The target is a type II toxin-antitoxin system VapC family toxin from Gammaproteobacteria.

Target sequence: MSGRIVADTSVFLAVALAEPERDWIVEVTADCTVLAPEVLPFEIGNALSAMVRRNRLTGDEALGVLECVRQIPVHLVPVDIDKALSLATEFNIYAYDAYFLQSAWRFSCPLLTLDKGMRRIADHLGVRMIRR

Starting nanobody, numbered sequentially along the chain: QVQLQESGGGLVQPGGSLRLSCAASGSGFRIYVMGWYRQAPGKQREQVATILLSSQTKYADSVKGRFTISRDNAKNTVYLQMNSLKPEDTAVYYCNARARSPGDETEDSWGQGTQVTVSS

Predicted structure:
Amino acid sequence: MSGRIVADTSVFLAVALAEPERDWIVEVTADCTVLAPEVLPFEIGNALSAMVRRNRLTGDEALGVLECVRQIPVHLVPVDIDKALSLATEFNIYAYDAYFLQSAWRFSCPLLTLDKGMRRIADHLGVRMIRR
Amino acid sequence: QVQLQESGGGLVQPGGSLRLSCAASGSGFRIYVMGWYRQAPGKQREQVATILLSSQTKYADSVKGRFTISRDNAKNTVYLQMNSLKPEDTAVYYCNARARSPGDETEDSWGQGTQVTVSS
Repeated sequence: MSGRIVADTSVFLAVALAEPERDWIVEVTADCTVLAPEVLPFEIGNALSAMVRRNRLTGDEALGVLECVRQIPVHLVPVDIDKALSLATEFNIYAYDAYFLQSAWRFSCPLLTLDKGMRRIADHLGVRMIRR
Repeated sequence: QVQLQESGGGLVQPGGSLRLSCAASGSGFRIYVMGWYRQAPGKQREQVATILLSSQTKYADSVKGRFTISRDNAKNTVYLQMNSLKPEDTAVYYCNARARSPGDETEDSWGQGTQVTVSS
């Protein structure tokens, strides 16, 4: 077993939207168990709806991307809202980001994210990051 | 630079208790994570317990239920209460602090270590 990692919303969207980072994400996660907090599906929905409102996707395209995301293997883990909120207020970030960071710290898992802000906070917490 | 000073190590019988302390000193740093690691002769250093500024904790499986980490943020001091000590807990215990400097650079600092010996 190669190990467990926590991946955030940006990773799942990059794969489903075939962003330039897709191939290396698939490669670095090939032998990993991918974890994410149980809020992940709602974050995906929020991100896709924002893309539709910005005319980056049609509604039908957003639904198609959602189906692609569902094909990505992930193990959803419970969220401790109190601990995540404490982290969010400490670093002045949204709770959405804190759920992923708290999960990675809690399980001693590396974090995979494309978000530079997430990587900076992970560094402060001593959460290892998967980099290309 | 954050400087760390451990204390509280010693010799104790199996089943006994010890309390380790580690005081962090330095200016201009915000210490997000403090923790305890240990290294037995001939083995790699391993995490024992860590604690966030928010007081969230995590422990190595081998010490859960027996060790308790806590911190006093006003004093930048971390403690490790070690109960029900076993011979396999014998090691040099190192304090670690992960801090952000005024320049937003993250640094790990390590103490010099304190010996804990559990012998029957």

Every structure and outcome below came from computation, and none was measured in an experiment.

The first variant carried L53R in the binder's CDR2, where the leucine had packed against the target's E90. Predicted binding was improved, and this variant became the parent. The arginine also rested against E90. No salt bridge was resolved, but a positive side chain plausibly suited this acidic neighbor better than a hydrocarbon did.

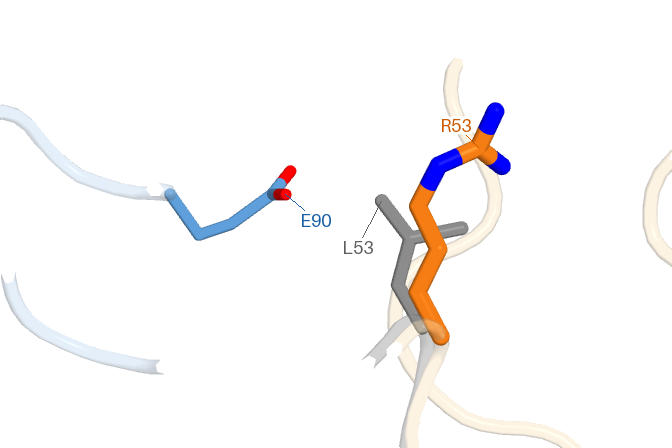
L53R beside the target's E90, with the old side chain in gray, the new one in orange and the target's residues in blue. Each close-up shows one of several predicted models, with close polar atoms joined by dashes; a bond that most other predictions lack is treated as absent in the text.

R98P replaced a CDR3 arginine that formed a salt bridge with the target's D123, hydrogen-bonded to its backbone and lay against the target's G126. The calculation strongly disfavored it, and the binder could no longer be placed with confidence. Proline offers neither the charge nor the hydrogen-bond donors of arginine, and its ring may also have strained the base of the loop.

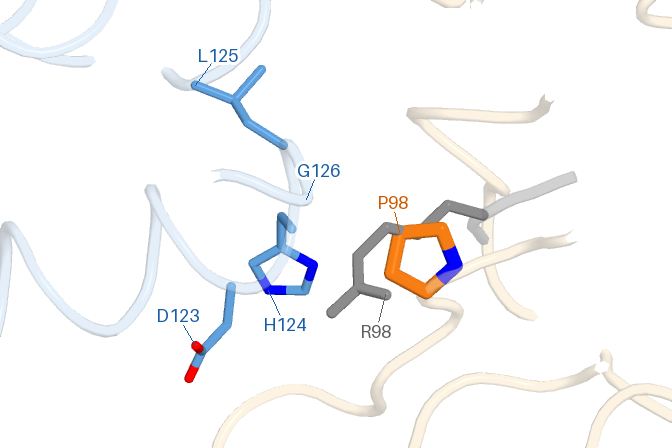
R98P near the target's D123, H124, L125 and G126.

In CDR1, V33T changed a valine that packed on the target's L125. This variant ranked far worse than the parent. The threonine kept that contact and added a hydrogen bond to the L125 backbone, while the binder's Q56 lost its bond to the target's Q102. Valine and threonine have nearly the same shape, so the likely cost was a polar hydroxyl in a hydrophobic contact, which the new bond did not repay.

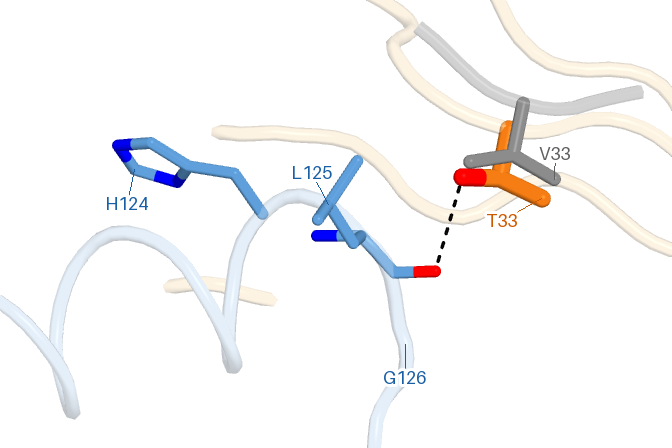
V33T near the target's H124, L125 and G126.

S54G removed a CDR2 side chain that only grazed the target's S86. Predicted binding was essentially unchanged, and the parent was kept. The glycine lay at the fringe of the target's S86 and E90, suggesting that the serine hydroxyl had contributed little.

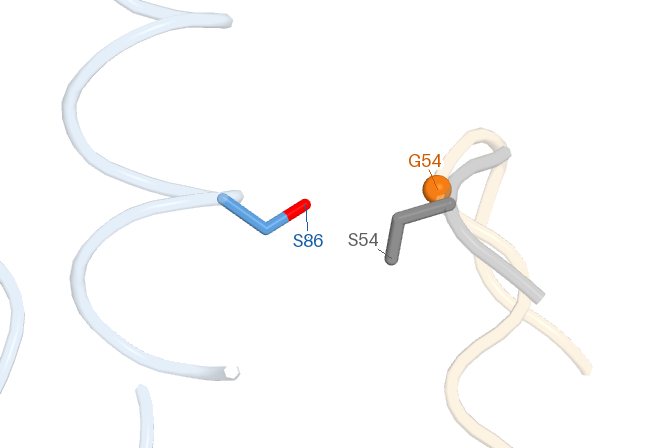
S54G beside the target's S86.

The next variant combined R30N, L52M, T57M and K58I. In the parent, R30 formed a salt bridge with the target's E90, L52 packed on the target's W105 and L125, and T57 brushed W105. The binder's K58 lay against the target's W105 and R106, with hydrogen bonds to the W105 backbone and the target's S108. The set came out far behind in the prediction, with no reliable binding mode. Removing two positive side chains that made polar contacts was a plausible cause, though no single mutation could be blamed.

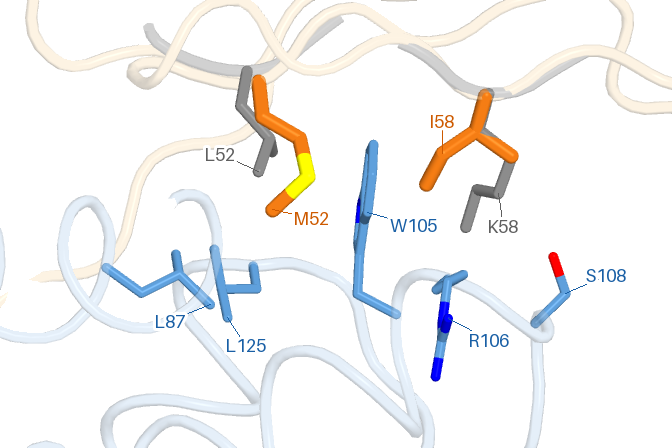
K58I and L52M, with the variant laid onto the parent's pose, near the target's L87, W105, R106, S108 and L125.

T50V, R53H, R100L and D104P were tried together. On the target, the binder's T50 had skimmed W105, R53 had packed on E90, R100 had packed on H124, and D104 had formed a salt bridge with R120. The modelled interface deteriorated sharply. V50 now packed on W105 and L100 still met H124, but H53 hardly reached E90 and P104 made no lasting contact. The binder's Y32 also lost the target's H124, and its Q56 lost the bond to the target's Q102. The added hydrophobic contact apparently could not offset these scattered losses.

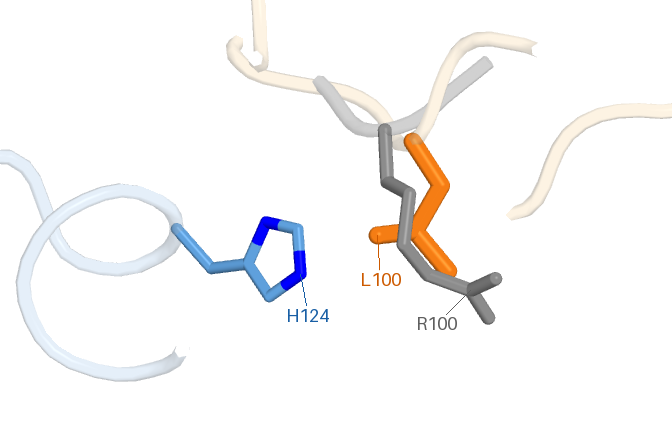
R100L beside the target's H124.

Another variant brought together L52N, K58Y, R98N and D104W. These replaced, in order, the side chains that packed on the target's W105 and L125, hydrogen-bonded to its W105 and S108, paired with its D123, and paired with its R120. The variant ranked far worse, and the binder settled into a different pose. Its W104 packed among the target's S10, L13, A14, E19 and L114, while its N52 bonded to the backbone of the target's N55. With so many original contacts removed, the well-packed tryptophan probably reflected a poorer fallback arrangement.

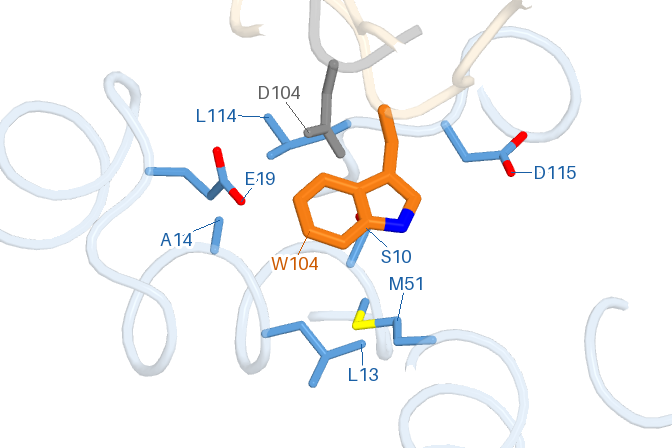
D104W, with the old binder laid onto the new pose, near the target's S10, L13, A14, E19, M51, L114 and D115.

R53F put an aromatic ring in place of the arginine resting on the target's E90. It ranked about level with the parent, so R53 stayed. The phenylalanine spread over the target's L87, E90 and F91. Broader hydrophobic packing seemed to compensate for the lost charge, giving this position two workable chemistries.

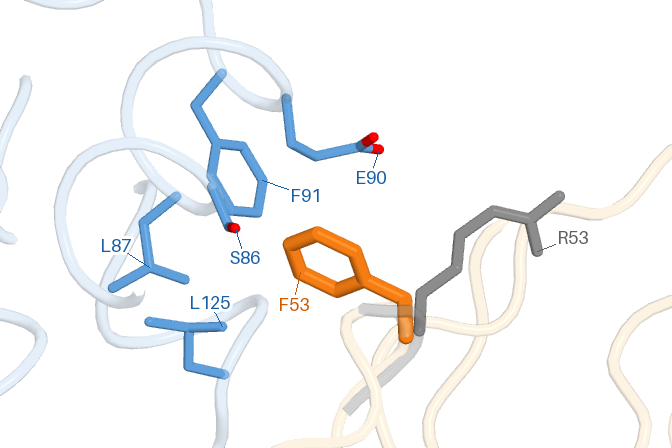
R53F near the target's S86, L87, E90, F91 and L125.

S54Y enlarged the serine that lightly touched the target's S86. Predicted binding was reduced. The tyrosine packed on the target's E90, which the binder's R30 and R53 already contacted. Since glycine had been tolerated, the ring's bulk was the likely problem, perhaps through crowding around the glutamate.

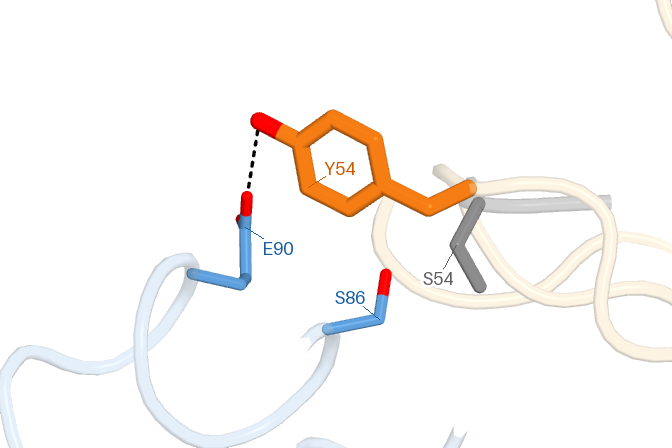
S54Y near the target's S86 and E90.

T57V, R98K, R100G and D104I came as one set. In the parent, T57 brushed the target's W105, R98 held the target's D123 and lay on its G126, R100 packed on its H124, and D104 paired with its R120. The calculation disfavored the combination. V57 stayed marginal, G100 lost steady contact, and I104 only grazed H124. K98 kept the G126 contact but neither bond to D123, hinting that positive charge alone did not replace arginine's reach and geometry. Elsewhere, the binder's R53 gained a salt bridge with the target's E90, and its T106 gained backbone hydrogen bonds with D123 while losing its bond to H124.

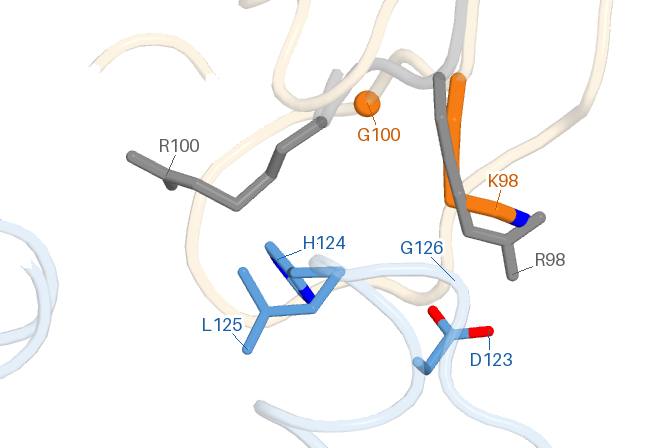
R98K and R100G near the target's D123, H124, L125 and G126.

Y32K, S54R, K58S and R98E followed. On the target, the binder's Y32 had packed on E90, F91 and H124, S54 had skimmed S86, K58 had bonded to W105 and S108, and R98 had paired with D123. Predicted binding was greatly reduced, and no dependable pose emerged. A glutamate at position 98 would be expected to repel D123, but the lost aromatic packing and lysine bonds could also have contributed.

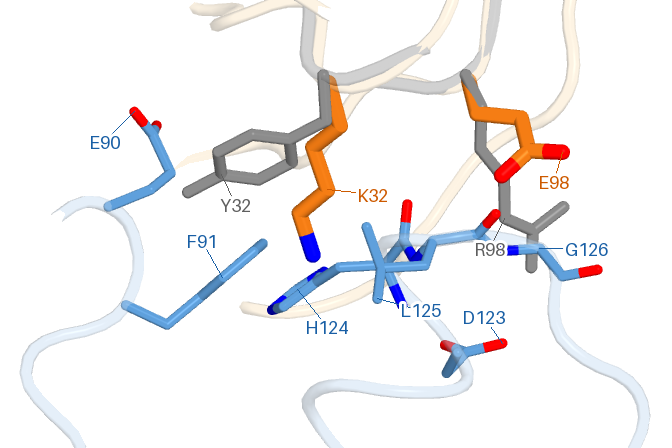
R98E and Y32K, with the variant laid onto the parent's pose, near the target's E90, F91, D123, H124, L125 and G126.

Q56V changed a CDR2 glutamine that packed on the target's K83 and W105 and hydrogen-bonded to the K83 backbone and the target's Q102. It fell far behind the parent in the prediction. Valine preserved both packing contacts but could make neither bond. This spot appeared to need a polar group as well as packing.

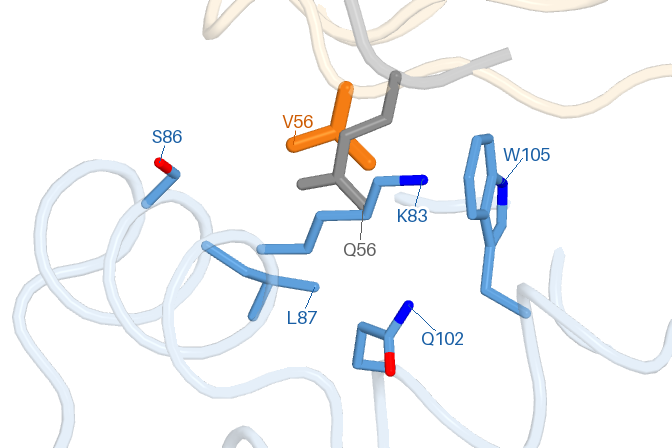
Q56V near the target's K83, S86, L87, Q102 and W105.

S54T added a methyl group to the serine at the edge of the target's S86. The modelled interface improved, and the mutation joined L53R in the parent. The threonine packed against S86, and the neighboring binder residue R53 gained a salt bridge with the target's E90. Threonine was probably large enough to close a gap left by serine or glycine, without the bulk of tyrosine.

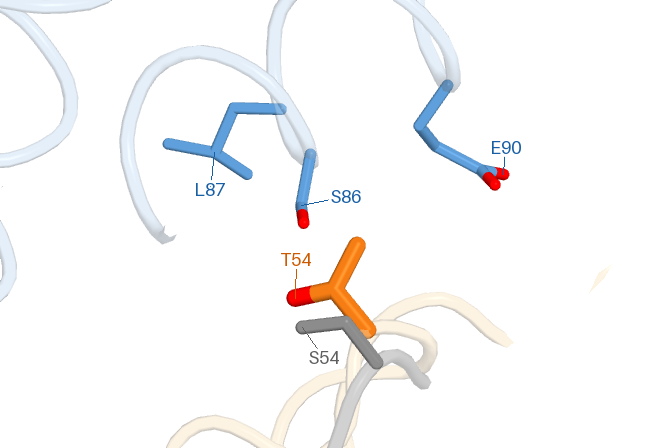
S54T near the target's S86, L87 and E90.

F29V, S55G, Q56D and T57E were then introduced together. The binder's F29 and S55 had no consistent target contact, T57 brushed the target's W105, and Q56 packed on the target's K83 and W105 while bonding to its K83 and Q102. The calculation favored this variant, and all four mutations were carried forward. D56 kept the packing and exchanged the glutamine's hydrogen bonds for a salt bridge with the target's R106. V29 made no steady contact, G55 grazed K83, and E57 remained peripheral.

Smaller changes appeared elsewhere: the binder's T106 gained packing on the target's H124 but lost its bond to the target's D123, while the binder's R100 left H124 and its Y32 left the target's E90. Added negative charge near the target's K83 and R106 was a plausible source of the gain, and unlike valine, aspartate kept position 56 polar. None of the four was tested alone, however, so the credit belonged to the set.

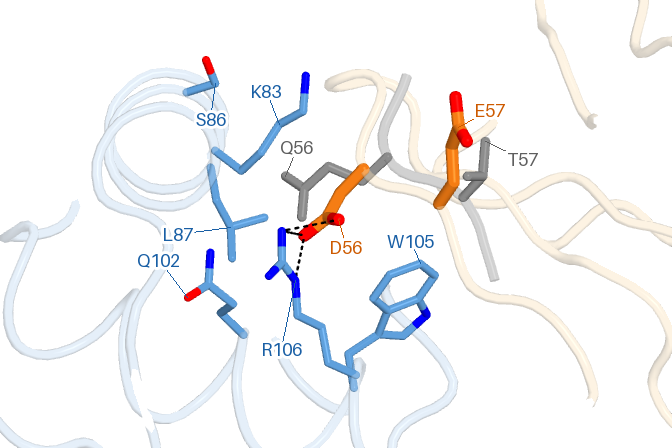
Q56D and T57E near the target's K83, S86, L87, Q102, W105 and R106.

K58M replaced the lysine that lay along the target's W105 and R106 and hydrogen-bonded to the W105 backbone and the target's S108. The variant ranked much worse. Methionine retained only the packing on W105, and the pose shifted. The binder's D56 lost its salt bridge to R106 and its R53 lost packing on the target's E90, although its Y32, R100 and D104 picked up contacts. Because methionine resembles lysine in length but lacks the amine, those hydrogen bonds probably helped hold CDR2 in place.

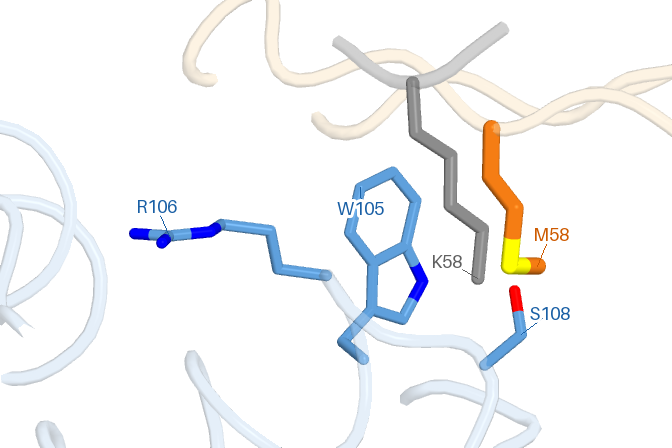
K58M near the target's W105, R106 and S108.

R98Y exchanged the arginine bound to the target's D123 and G126 for an aromatic residue. Predicted binding dropped steeply, and the binder's placement became uncertain. Tyrosine is large and can donate a hydrogen bond, but it cannot form the salt bridge. Together with the proline result, this pointed to the arginine's pairing with D123 as an anchor.

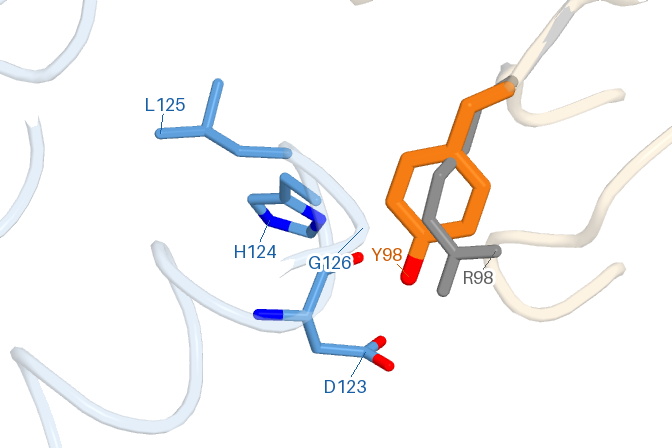
R98Y, with the variant laid onto the parent's pose, near the target's D123, H124, L125 and G126.

Y32S, G55Y, R98Y and T106S formed another combination. On the target, the binder's Y32 had packed on F91 and H124, G55 had grazed K83, R98 had paired with D123, and T106 had packed on and bonded to H124. The calculation heavily disfavored the set and again yielded no trustworthy pose. R98Y had done as much by itself, so little could be learned about the other three mutations, except that they did not rescue it.

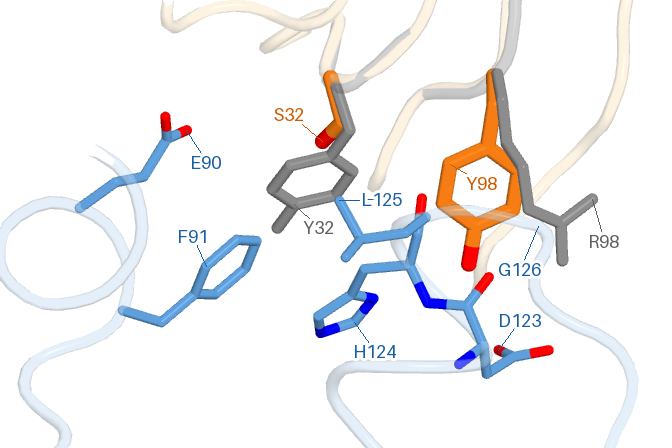
R98Y and Y32S, with the variant laid onto the parent's pose, near the target's E90, F91, D123, H124, L125 and G126.

S101T altered a CDR3 serine with no persistent target contact. It came out behind in the prediction, and the parent was kept. The threonine made no steady contact either. The binder's R53 lost packing on the target's E90, while its Y32, R100 and D104 gained contacts with the target's E90, H124 and R120, respectively. These changes did not clearly explain the result.

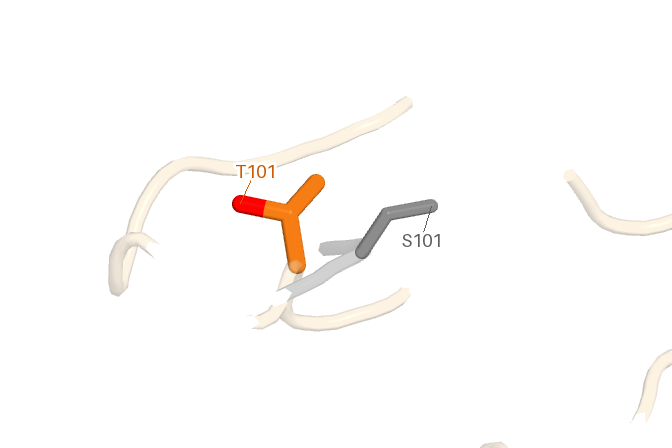
S101T, with no target residue close enough to be drawn.

The best design overall carried F29V, L53R, S54T, S55G, Q56D and T57E. It ranked far better than the starting nanobody, and its interface was predicted with confidence.

Final sequence: QVQLQESGGGLVQPGGSLRLSCAASGSGVRIYVMGWYRQAPGKQREQVATILRTGDEKYADSVKGRFTISRDNAKNTVYLQMNSLKPEDTAVYYCNARARSPGDETEDSWGQGTQVTVSS

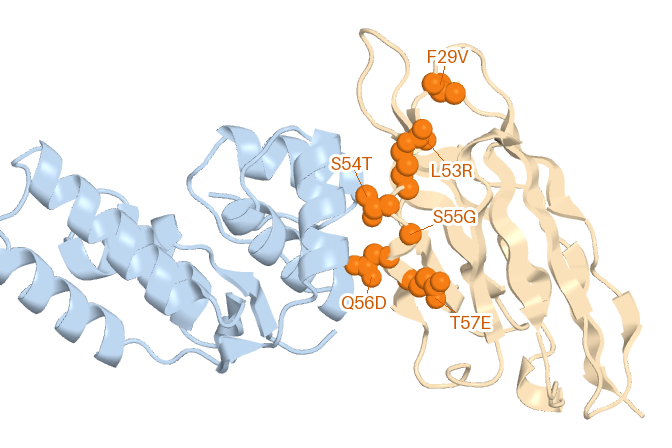
The final complex, with the target in pale blue, the binder in pale orange and the side chains that differ from the start as orange spheres.

Against this largely helical site, the predictions favored a hydrophobic center surrounded by matched charges and hydrogen bonds. In the center, the binder's Y32, V33 and L52 covered the target's F91, H124, L125 and W105, with the binder's T106 bonding to H124. Only position 33 of these was tested alone, and it preferred nonpolar valine to threonine. The clearest requirements were arginine at binder position 98, facing the target's D123, and lysine at 58, bonding to the target's W105 backbone and S108.

Near the target's E90, the binder's R30 and R53 supplied positive charge, though phenylalanine did about as well at 53 when tested before the later gains. Binder position 54 did best with a modest threonine against the target's S86. Position 56 needed a polar side chain, either glutamine or, within the favored set, aspartate facing the target's R106. The predictions argued against replacing R98 or K58, a hydroxyl at 33, a bulky ring at 54 and a purely hydrophobic residue at 56. They also gave no support to trading established polar contacts for extra packing elsewhere.